# Antibody Fv variants against SaurJH9_1481

The target is the UPF0346 protein SaurJH9_1481 from Staphylococcus aureus.

Target sequence: MKNYSFYQFVMTVRGRHDDKGRLAEEIFDDLAFPKHDDDFNILSDYIETHGDFTLPMSVFDDLYEEYTEWLKF

Starting Fv, numbered sequentially along each chain: VH: EVQLVQSGAEVKKPGESLKISCKGSGYSFSKLRIGWVRQMPGKGLEWMGMIYVRLGATRYSPSFQGQVTISADKSITTAYLQWSSLKASDTAMYYCARRITETRPPIYDPWGQGTLVTVSS VL: DIVMTQTPLSSPVTLGQPASISCRSSQSLVRSNGTIQLSWLQQRPGQPPRLLIYKASDRASGVPDRFSGSGAGTDFTLKISRVEAEDVGVYYCMQVYKKPHTFGGGTKVEIK

Co-folded model of the target and the binder:
């Protein structure tokens, strides 16, 4: 059972002083972000193609992997 | 520097199974994204799909969905392309390529040396 | 799917002369931030593809400056200013904007 979305996790990352925190702010600022999709490929494709995101995809890869670990607890 | 080394050429008969490999080495092992590309004899390049090795997350071209299986073993930084039942029309050169995600846009570099698969009676 | 159309299919060229390869996409390859999602690949005889150009105009590491790329929107060009013997091979454009990523049909450059 999934208790938390990727977007909900990202809201806990806001305020960090690293690239993950910066990406979290970009996600928060994007009103069209797919907040209810948790699929890696859907989210990866969205960030890869959207012009408002400036961080490398490797930052997203790290953030998503942290999300999958965070879901364990 | 990332290098991609593919498994050797295969000669198979229709109906046989096959699994070919693409092993990554060098910088950023843990974030390996591998695309697979088919080149039929005398033809151009066709994107088959890709995998994020660390998570096993796959994406297929609609033309190849259900026709092949892309998988990975992250412990040895290896991606695989697999057929459960080969057809003569699967005769082709198969390339893997790393998708570099540190750039925007992401690009395919480097490419593996290719694996020739020949399927004939 | 984004369809990529290359012309010509074959480009026989005298050594030292220029070659020009055209690629057209069925949709714009430009992100909203202006970056162009188009690569050029070179495949020498018997070899795997090699990245030449990305972002339509940026040369990959180790690529000689006789290779140049240009274009905008849906029309792109690869130029080789002075063809050398090692430039023989097939050249592909590839869009990396939307999945499935797709290739042009290829252009064979050969010495006449």
């Amino acid at each position: 059972m999934k208790n938390y979305s990727f977007y909900q996790f990202v809201m806990t990352v806001r305020g960090r002083h690293d690239d993950k925190g910066r990406l979290a702010e970009e996600i928060f600022d994007d009103l069209a972000f797919p907040k209810h999709d948790d699929d890696f490929n859907i989210l990866s494709d969205y960030i890869e193609t959207h012009g408002d995101f400036t961080l490398p995809m490797s930052v997203f890869d790290d953030l998503y992997e942290e999300y999958t670990e965070w879901l364990k607890f | 520097e990332v290098q991609l080394v593919q498994s050797g050429a295969e000669v198979k008969k229709p109906g046989e199974s096959l699994k070919i490999s693409c092993k990554g080495s060098g910088y950023s092992f843990s974030k390996l994204r591998i695309g697979w590309v088919r080149q039929m004899p005398g033809k151009g390049l066709e994107w088959m799909g890709m995998i994020y090795v660390r998570l096993g997350a796959t994406r297929y071209s609609p033309s190849f969905q259900g026709q092949v299986t892309i998988s990975a073993d992250k412990s040895i930084t290896t991606a695989y392309l697999q057929w459960s039942s080969l057809k003569a029309s699967d005769t082709a050169m198969y390339y893997c390529a790393r998708r570099i995600t540190e750039t925007r846009p992401p690009i395919y570099d480097p490419w593996g040396q290719g694996t020739l698969v020949t399927v004939s009676s | 799917d984004i369809v990529m159309t290359q012309t010509p299919l074959s480009s026989p060229v005298t050594l030292g002369q220029p070659a020009s390869i055209s690629c057209r996409s069925s949709q714009s390859l430009v992100r909203s931030n202006g970056t162009i999602q188009l690569s050029w690949l070179q495949q020498r005889p018997g070899q795997p593809p090699r990245l030449l150009i990305y972002k339509a105009s940026d040369r990959a590491s180790g690529v000689p400056d006789r290779f140049s790329g240009s274009g905008a929107g849906t029309d792109f060009t690869l130029k080789i200013s002075r063809v050398e013997a090692e430039d023989v091979g097939v050249y592909y454009c590839m869009q990396v904007y939307k999945k499935p990523h797709t290739f042009g049909g290829g252009t064979k450059v050969e010495i006449k």

All structures and outcomes here are computed predictions about the interface, and none has been checked by experiment.

## CDR-H2 and the other contact loops

Trial 1 changes L to V at VH position 55 and is expected to make little difference. In CDR-H2, VH L55 rests against target F40, Y64 and E65, while the shorter V reaches only Y64. VH Y52 also lets go of target E65, but new contacts, including a salt bridge from VH R33 to target E48, may compensate. The starting design remains the current lead.

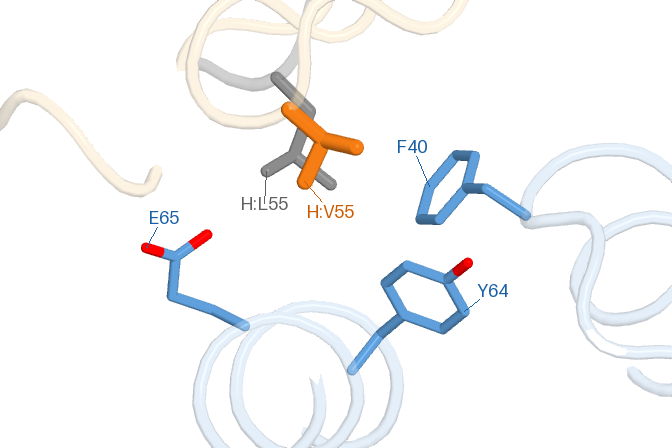
L to V at VH position 55, with the old side chain gray, the new one orange, and target F40, Y64 and E65 blue. In every panel, a dashed line is a polar contact in that particular model; the text counts only contacts that most of the models share.

Trial 2 pairs N to D at VL position 33 with Y to F at VL position 97, with no expected benefit or harm. In CDR-L3, F lies against target T49 just as Y does, so that contact seems not to need the hydroxyl. In CDR-L1, VL D33 slips away from target G51. Neither change is kept.

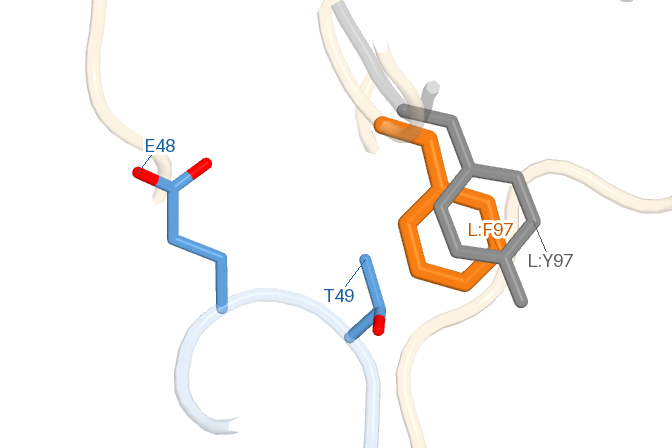
Y to F at VL position 97, beside target E48 and T49.

Trial 3 makes two VH changes, Y to N at position 52 and R to Y at position 99, and the prediction stays level. VH N52 keeps target F40 and hydrogen-bonds to D61, but loses E65. In CDR-H3, VH Y99 replaces a salt bridge to target E48 with a hydrogen bond and packing. These trades may roughly cancel, and the current lead stands.

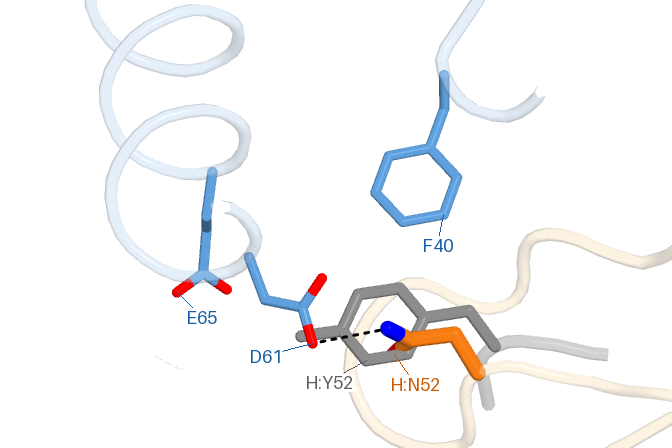
Y to N at VH position 52, with target F40, D61 and E65.

Trial 4 tries N to D at VL position 33 alone, which is expected to help. Both side chains sit against target G51 and nothing shifts elsewhere, so the contacts do not explain the gain. This variant becomes the current lead.

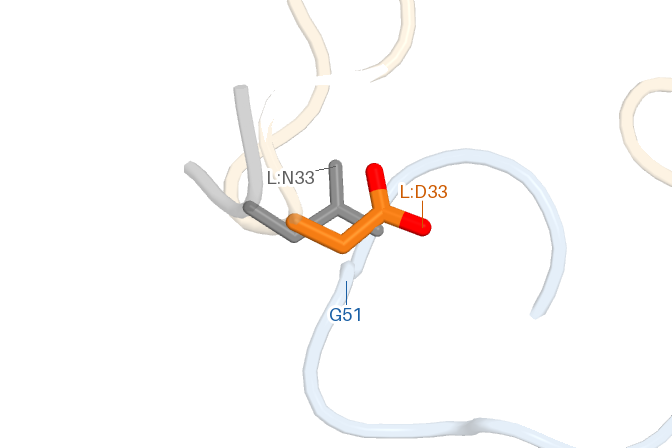
N to D at VL position 33, next to target G51.

## Around the target's H50 to P56 loop

Trial 5 combines R to N at VH position 104 with Y to S at VL position 97 and is expected neither to help nor to hurt. VH N104 gives up a hydrogen bond to the target F53 backbone, and the small VL S97 only grazes target T49. Added packing by VH R33, R99 and T101 may fill in. The pair is set aside.

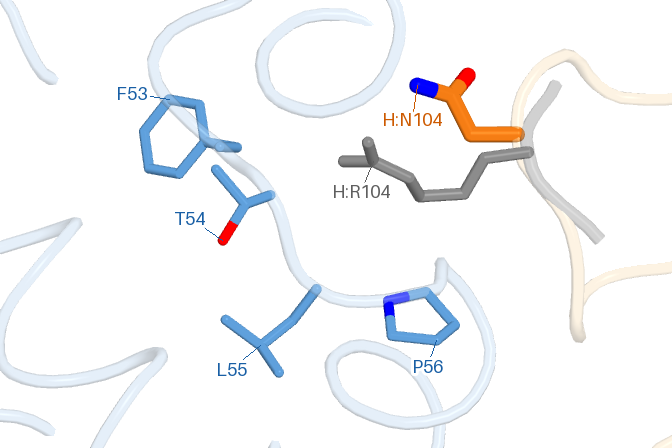
R to N at VH position 104, with target F53, T54, L55 and P56.

In trial 6, T to V at VL position 35 leaves the prediction about where it is. Swapping a hydroxyl for a methyl preserves size at a CDR-L1 position where neither residue holds a lasting target contact. The current lead is unchanged.

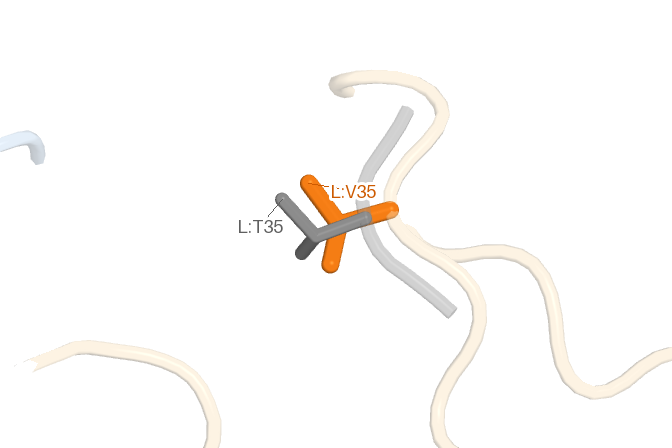
T to V at VL position 35, with no target residue close enough to draw.

Trial 7 changes R to I at VH position 33 and R to W at VL position 31, which together are expected to hurt badly. In the current lead, VH R33 in CDR-H1 lies against target F40, hydrogen-bonds to S44 and forms salt bridges with E48 and D61. VL R31 hydrogen-bonds to the backbone of target E48 and F53. The variant cannot be placed reliably on the target, so its contacts are unknown. Removing positive charges opposite an acidic surface is a plausible cause, but the blame cannot be divided. Both changes are dropped.

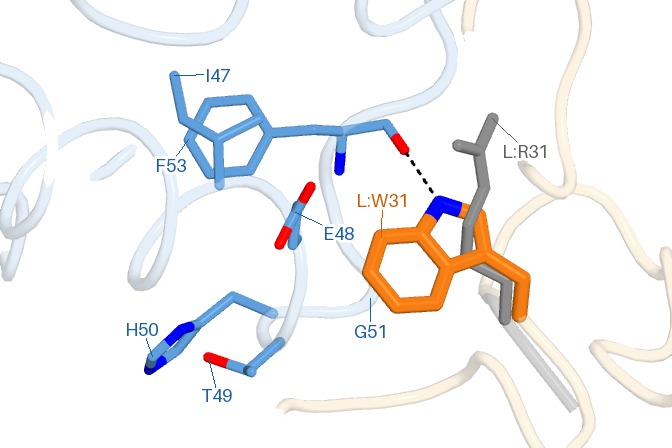
R to W at VL position 31, with the old binder laid onto the new pose near target I47, E48, T49, H50, G51 and F53.

## CDR-H2 and the target's helices

Trial 8, R to N at VH position 59, is expected to be neutral. The salt bridge to target D45 disappears, and the shorter N only brushes target N41 and D45. That bridge seems dispensable, perhaps because VL K99 still engages the same acid. The current lead keeps VH R59.

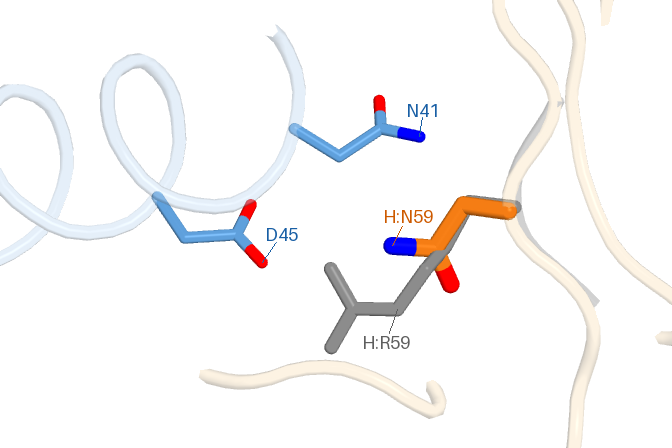
R to N at VH position 59, near target N41 and D45.

Trial 9 changes L to A at VH position 55 and is expected to hurt. A loses the contacts with target F40, Y64 and E65, whereas the tolerated V of trial 1 still reaches Y64. Both variants separate VH Y52 from target E65, so the likelier explanation is that VH position 55 needs enough nonpolar bulk to touch the aromatic patch. VH L55 stays.

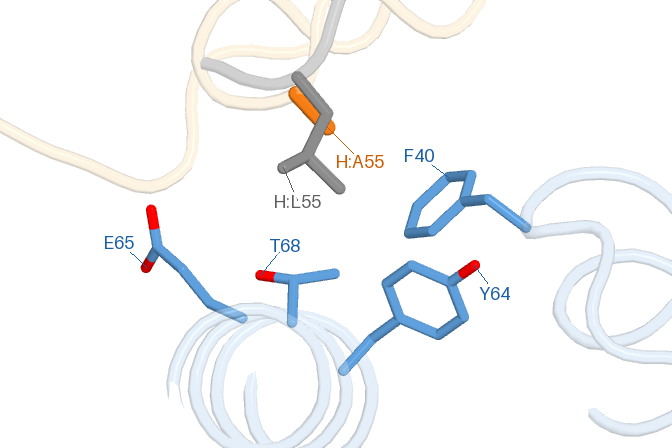
L to A at VH position 55, with target F40, Y64, E65 and T68.

Trial 10 joins R to S at VH position 54 with Y to F at VL position 97, a combination expected to help. VH S54 hydrogen-bonds to target E65 in place of a salt bridge, VL F97 stays against target T49, and VH T101 gains contacts with target S58 and D61. A short polar side chain may cost less to hold in place than a flexible R. Trials 2 and 4 suggest that VL F97 brings no gain itself, but the VH change is not isolated. Both enter the current lead.

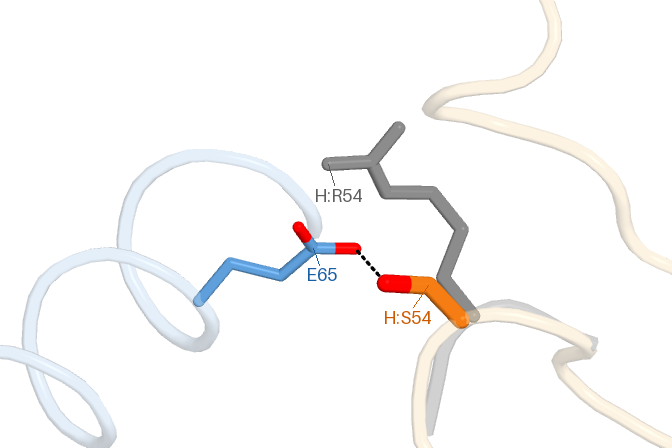
R to S at VH position 54, facing target E65.

## The charged center and the VL periphery

Trial 11 changes D to T at VL position 58, with little expected effect. Neither residue at this CDR-L2 position engages the target steadily, and losing the hydrogen bond from VH T101 to target D61 has no evident cost. The change is not kept.

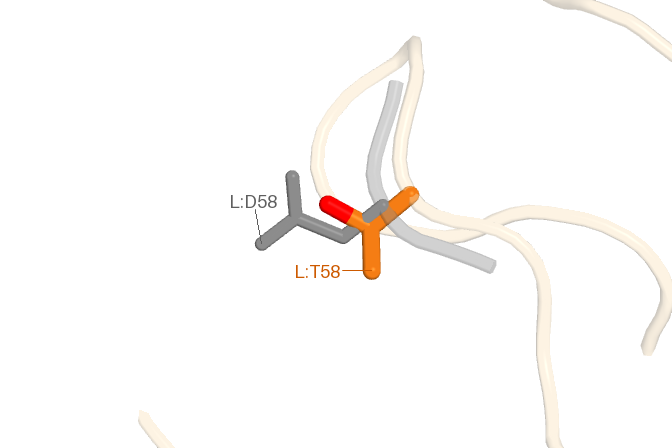
D to T at VL position 58, with no target residue within drawing range.

In trial 12, R to V at VH position 33 and K to N at VL position 99 are together expected to hurt. VH V33 loses target F40, S44, E48 and D61. VL N99 offers a hydrogen bond to target D45 where K forms salt bridges with D45 and E48. As in trial 7, lost charge pairing is a likely cause, and either change could be responsible. The current lead stands.

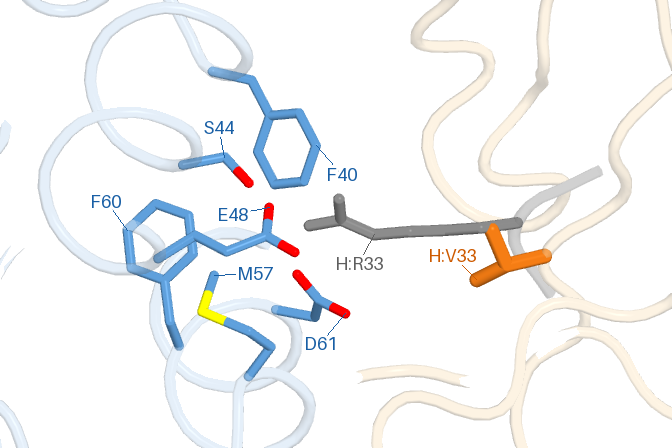
R to V at VH position 33, among target F40, S44, E48, M57, F60 and D61.

Trial 13 changes R to Y at VH position 33 and S to G at VH position 54, and this pair is also expected to hurt. VH Y33 retains target F40 but none of the polar bonds that R makes, while VH G54 has no hydroxyl for target E65. Losing polar contacts at both sites may be too costly. Neither change carries forward.

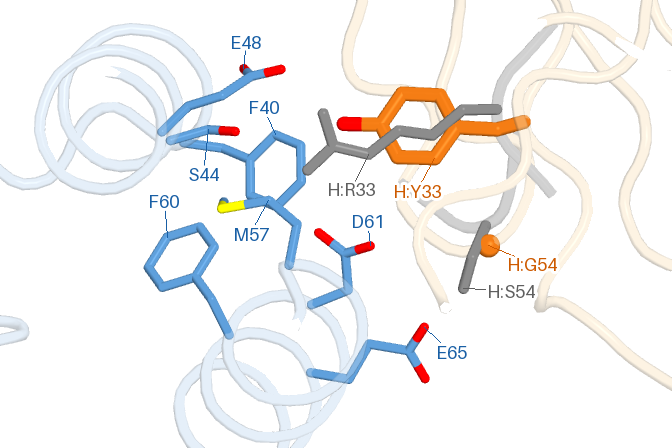
R to Y at VH position 33 and S to G at VH position 54, with target F40, S44, E48, M57, F60, D61 and E65.

Trial 14, R to I at VH position 99, is predicted to match the current lead and is not adopted. The salt bridge to target E48 goes, and VH R33 also loses target F40, S44 and E48. A new hydrogen bond from VH E102 to target S58 hardly explains why so much loss is tolerated.

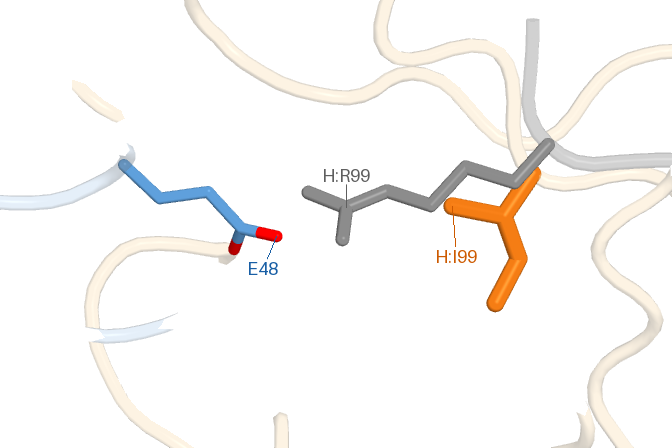
R to I at VH position 99, beside target E48.

Trial 15 makes two VL changes, T to V at position 35 and Q to L at position 37, and is expected to help. VL V35 still has no lasting contact, and VL L37 only skims target E48. Elsewhere, VH K31 gains a salt bridge to target E65, while VH R33 loses its bridge to target E48. The neutral trial 6 points toward VL L37 or the combination, possibly acting indirectly on loop packing. Both changes join the current lead.

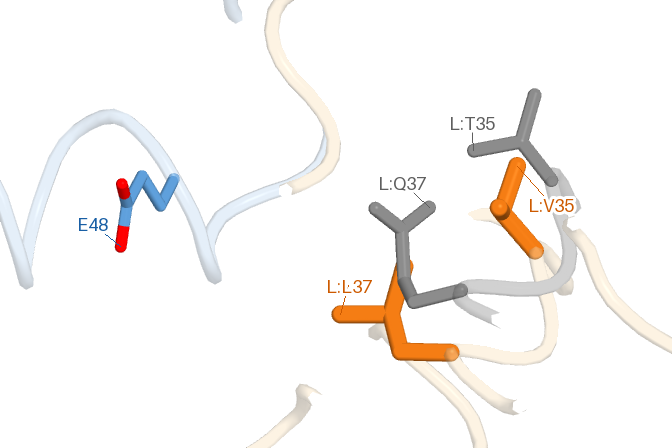
Q to L at VL position 37 and T to V at VL position 35, with target E48.

## CDR-H3 and the neighboring VH loops

Trial 16 pairs R to E at VH position 33 with R to L at VH position 104 and is expected to hurt. VH E33 puts a negative charge near target D61, where repulsion probably replaces the salt bridge. VH L104 meets target P56, but its side chain cannot donate the hydrogen bonds that R makes to the backbone of target I47, H50 and F53. Because trial 5 tolerates losing VH R104, the charge reversal is the stronger suspect, though it is not isolated. Both changes are dropped.

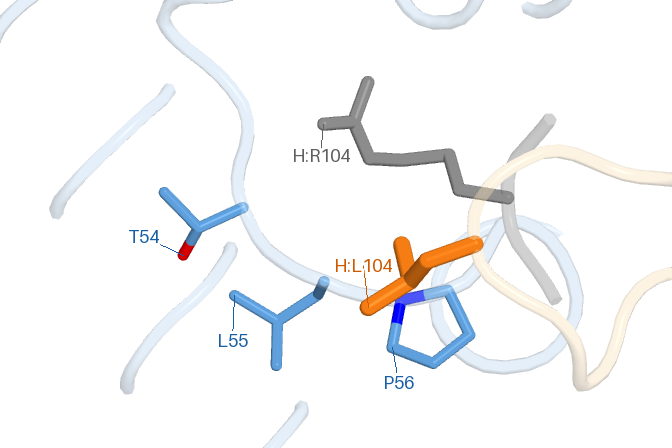
R to L at VH position 104, with the old binder laid onto the new pose near target T54, L55 and P56.

In trial 17, P to D at VH position 105 is expected to help. Neither residue holds a steady target contact, and target M57 simply exchanges VH R104 for VH R33 as a neighbor. Removing the rigid P may let CDR-H3 settle differently, but the contacts give no clear reason. The current lead takes on VH D105.

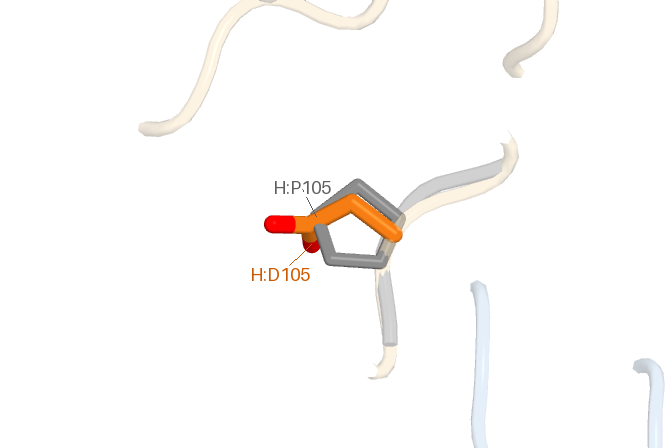
P to D at VH position 105, with no target residue near enough to show.

Trial 18 tries R to Y at VH position 33 alone, and no real change is expected. The ring lies against target F40, M57 and D61, and VH Y33 hydrogen-bonds to D61, a bond absent in trial 13. Packing plus a hydrogen bond can apparently stand in for positive charge in this setting. The current lead retains VH R33.

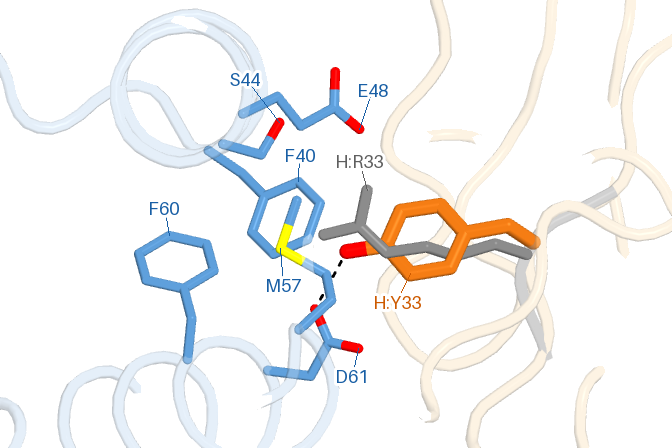
R to Y at VH position 33, with target F40, S44, E48, M57, F60 and D61.

Trial 19, S to G at VH position 54 alone, is expected neither to help nor to hurt. The hydrogen bond to target E65 fades to a glancing contact, while VH R104 picks up target G51. Each change from trial 13 is thus tolerated singly here, so that setback may reflect their combination or the earlier background. VH S54 stays.

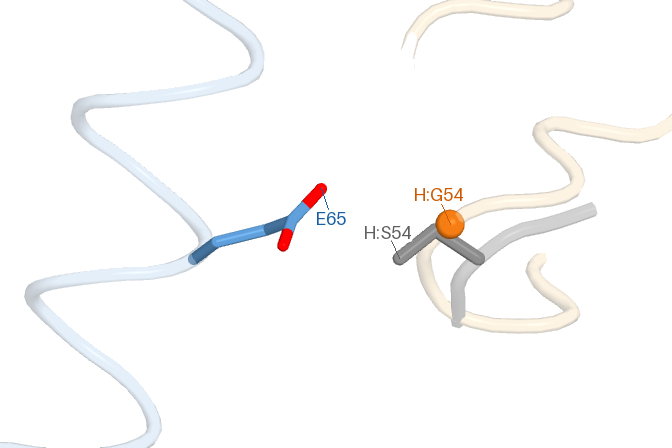
S to G at VH position 54, next to target E65.

## The whole interface

The best design in the series is the trial 17 variant, whose predicted interface is far better than that of the start. In VH it carries R to S at position 54 and P to D at position 105. In VL it carries N to D at position 33, T to V at position 35, Q to L at position 37 and Y to F at position 97.

Final sequence: VH: EVQLVQSGAEVKKPGESLKISCKGSGYSFSKLRIGWVRQMPGKGLEWMGMIYVSLGATRYSPSFQGQVTISADKSITTAYLQWSSLKASDTAMYYCARRITETRDPIYDPWGQGTLVTVSS VL: DIVMTQTPLSSPVTLGQPASISCRSSQSLVRSDGVILLSWLQQRPGQPPRLLIYKASDRASGVPDRFSGSGAGTDFTLKISRVEAEDVGVYYCMQVFKKPHTFGGGTKVEIK

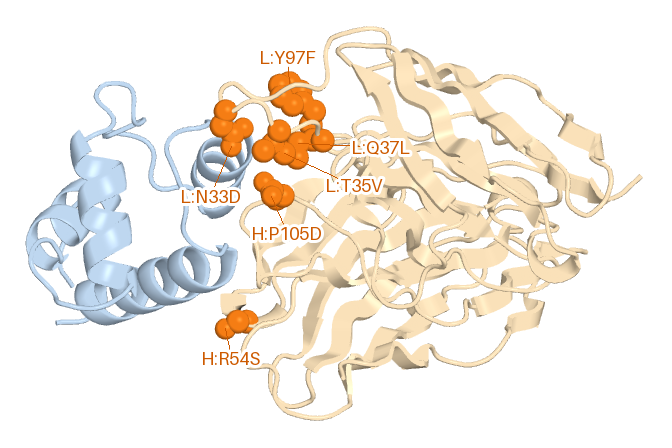
The final complex, with the target pale blue, the binder pale orange, and side chains that differ from the start as orange spheres.

The predictions favor a binder that covers the target's F40 and Y64 patch and offers polar partners to the acids around it. VH position 33 suits a large side chain that both reaches target F40 and bonds to D61, meaning R or, in the final background, Y. VH position 55 suits a nonpolar residue such as L or V. Nearby, VH Y52 and S54 hydrogen-bond to target E65, though both allow substitution.

CDR-H3 pairs its backbone with target M57 and S58, while VH R104 and VL R31 bond to the target backbone between I47 and F53. VH R59, VH R99 and VL K99 meet target D45 and E48, although either of those VH charges can be spared. The predictions also favor VL D33, VH D105 and the VL V35 and L37 pair, for reasons their direct contacts leave open.

They argue against shrinking VH position 55 to A. They also discourage I, V or E at VH position 33, with the caution that each appears only alongside the loss of another R or K facing this acidic target.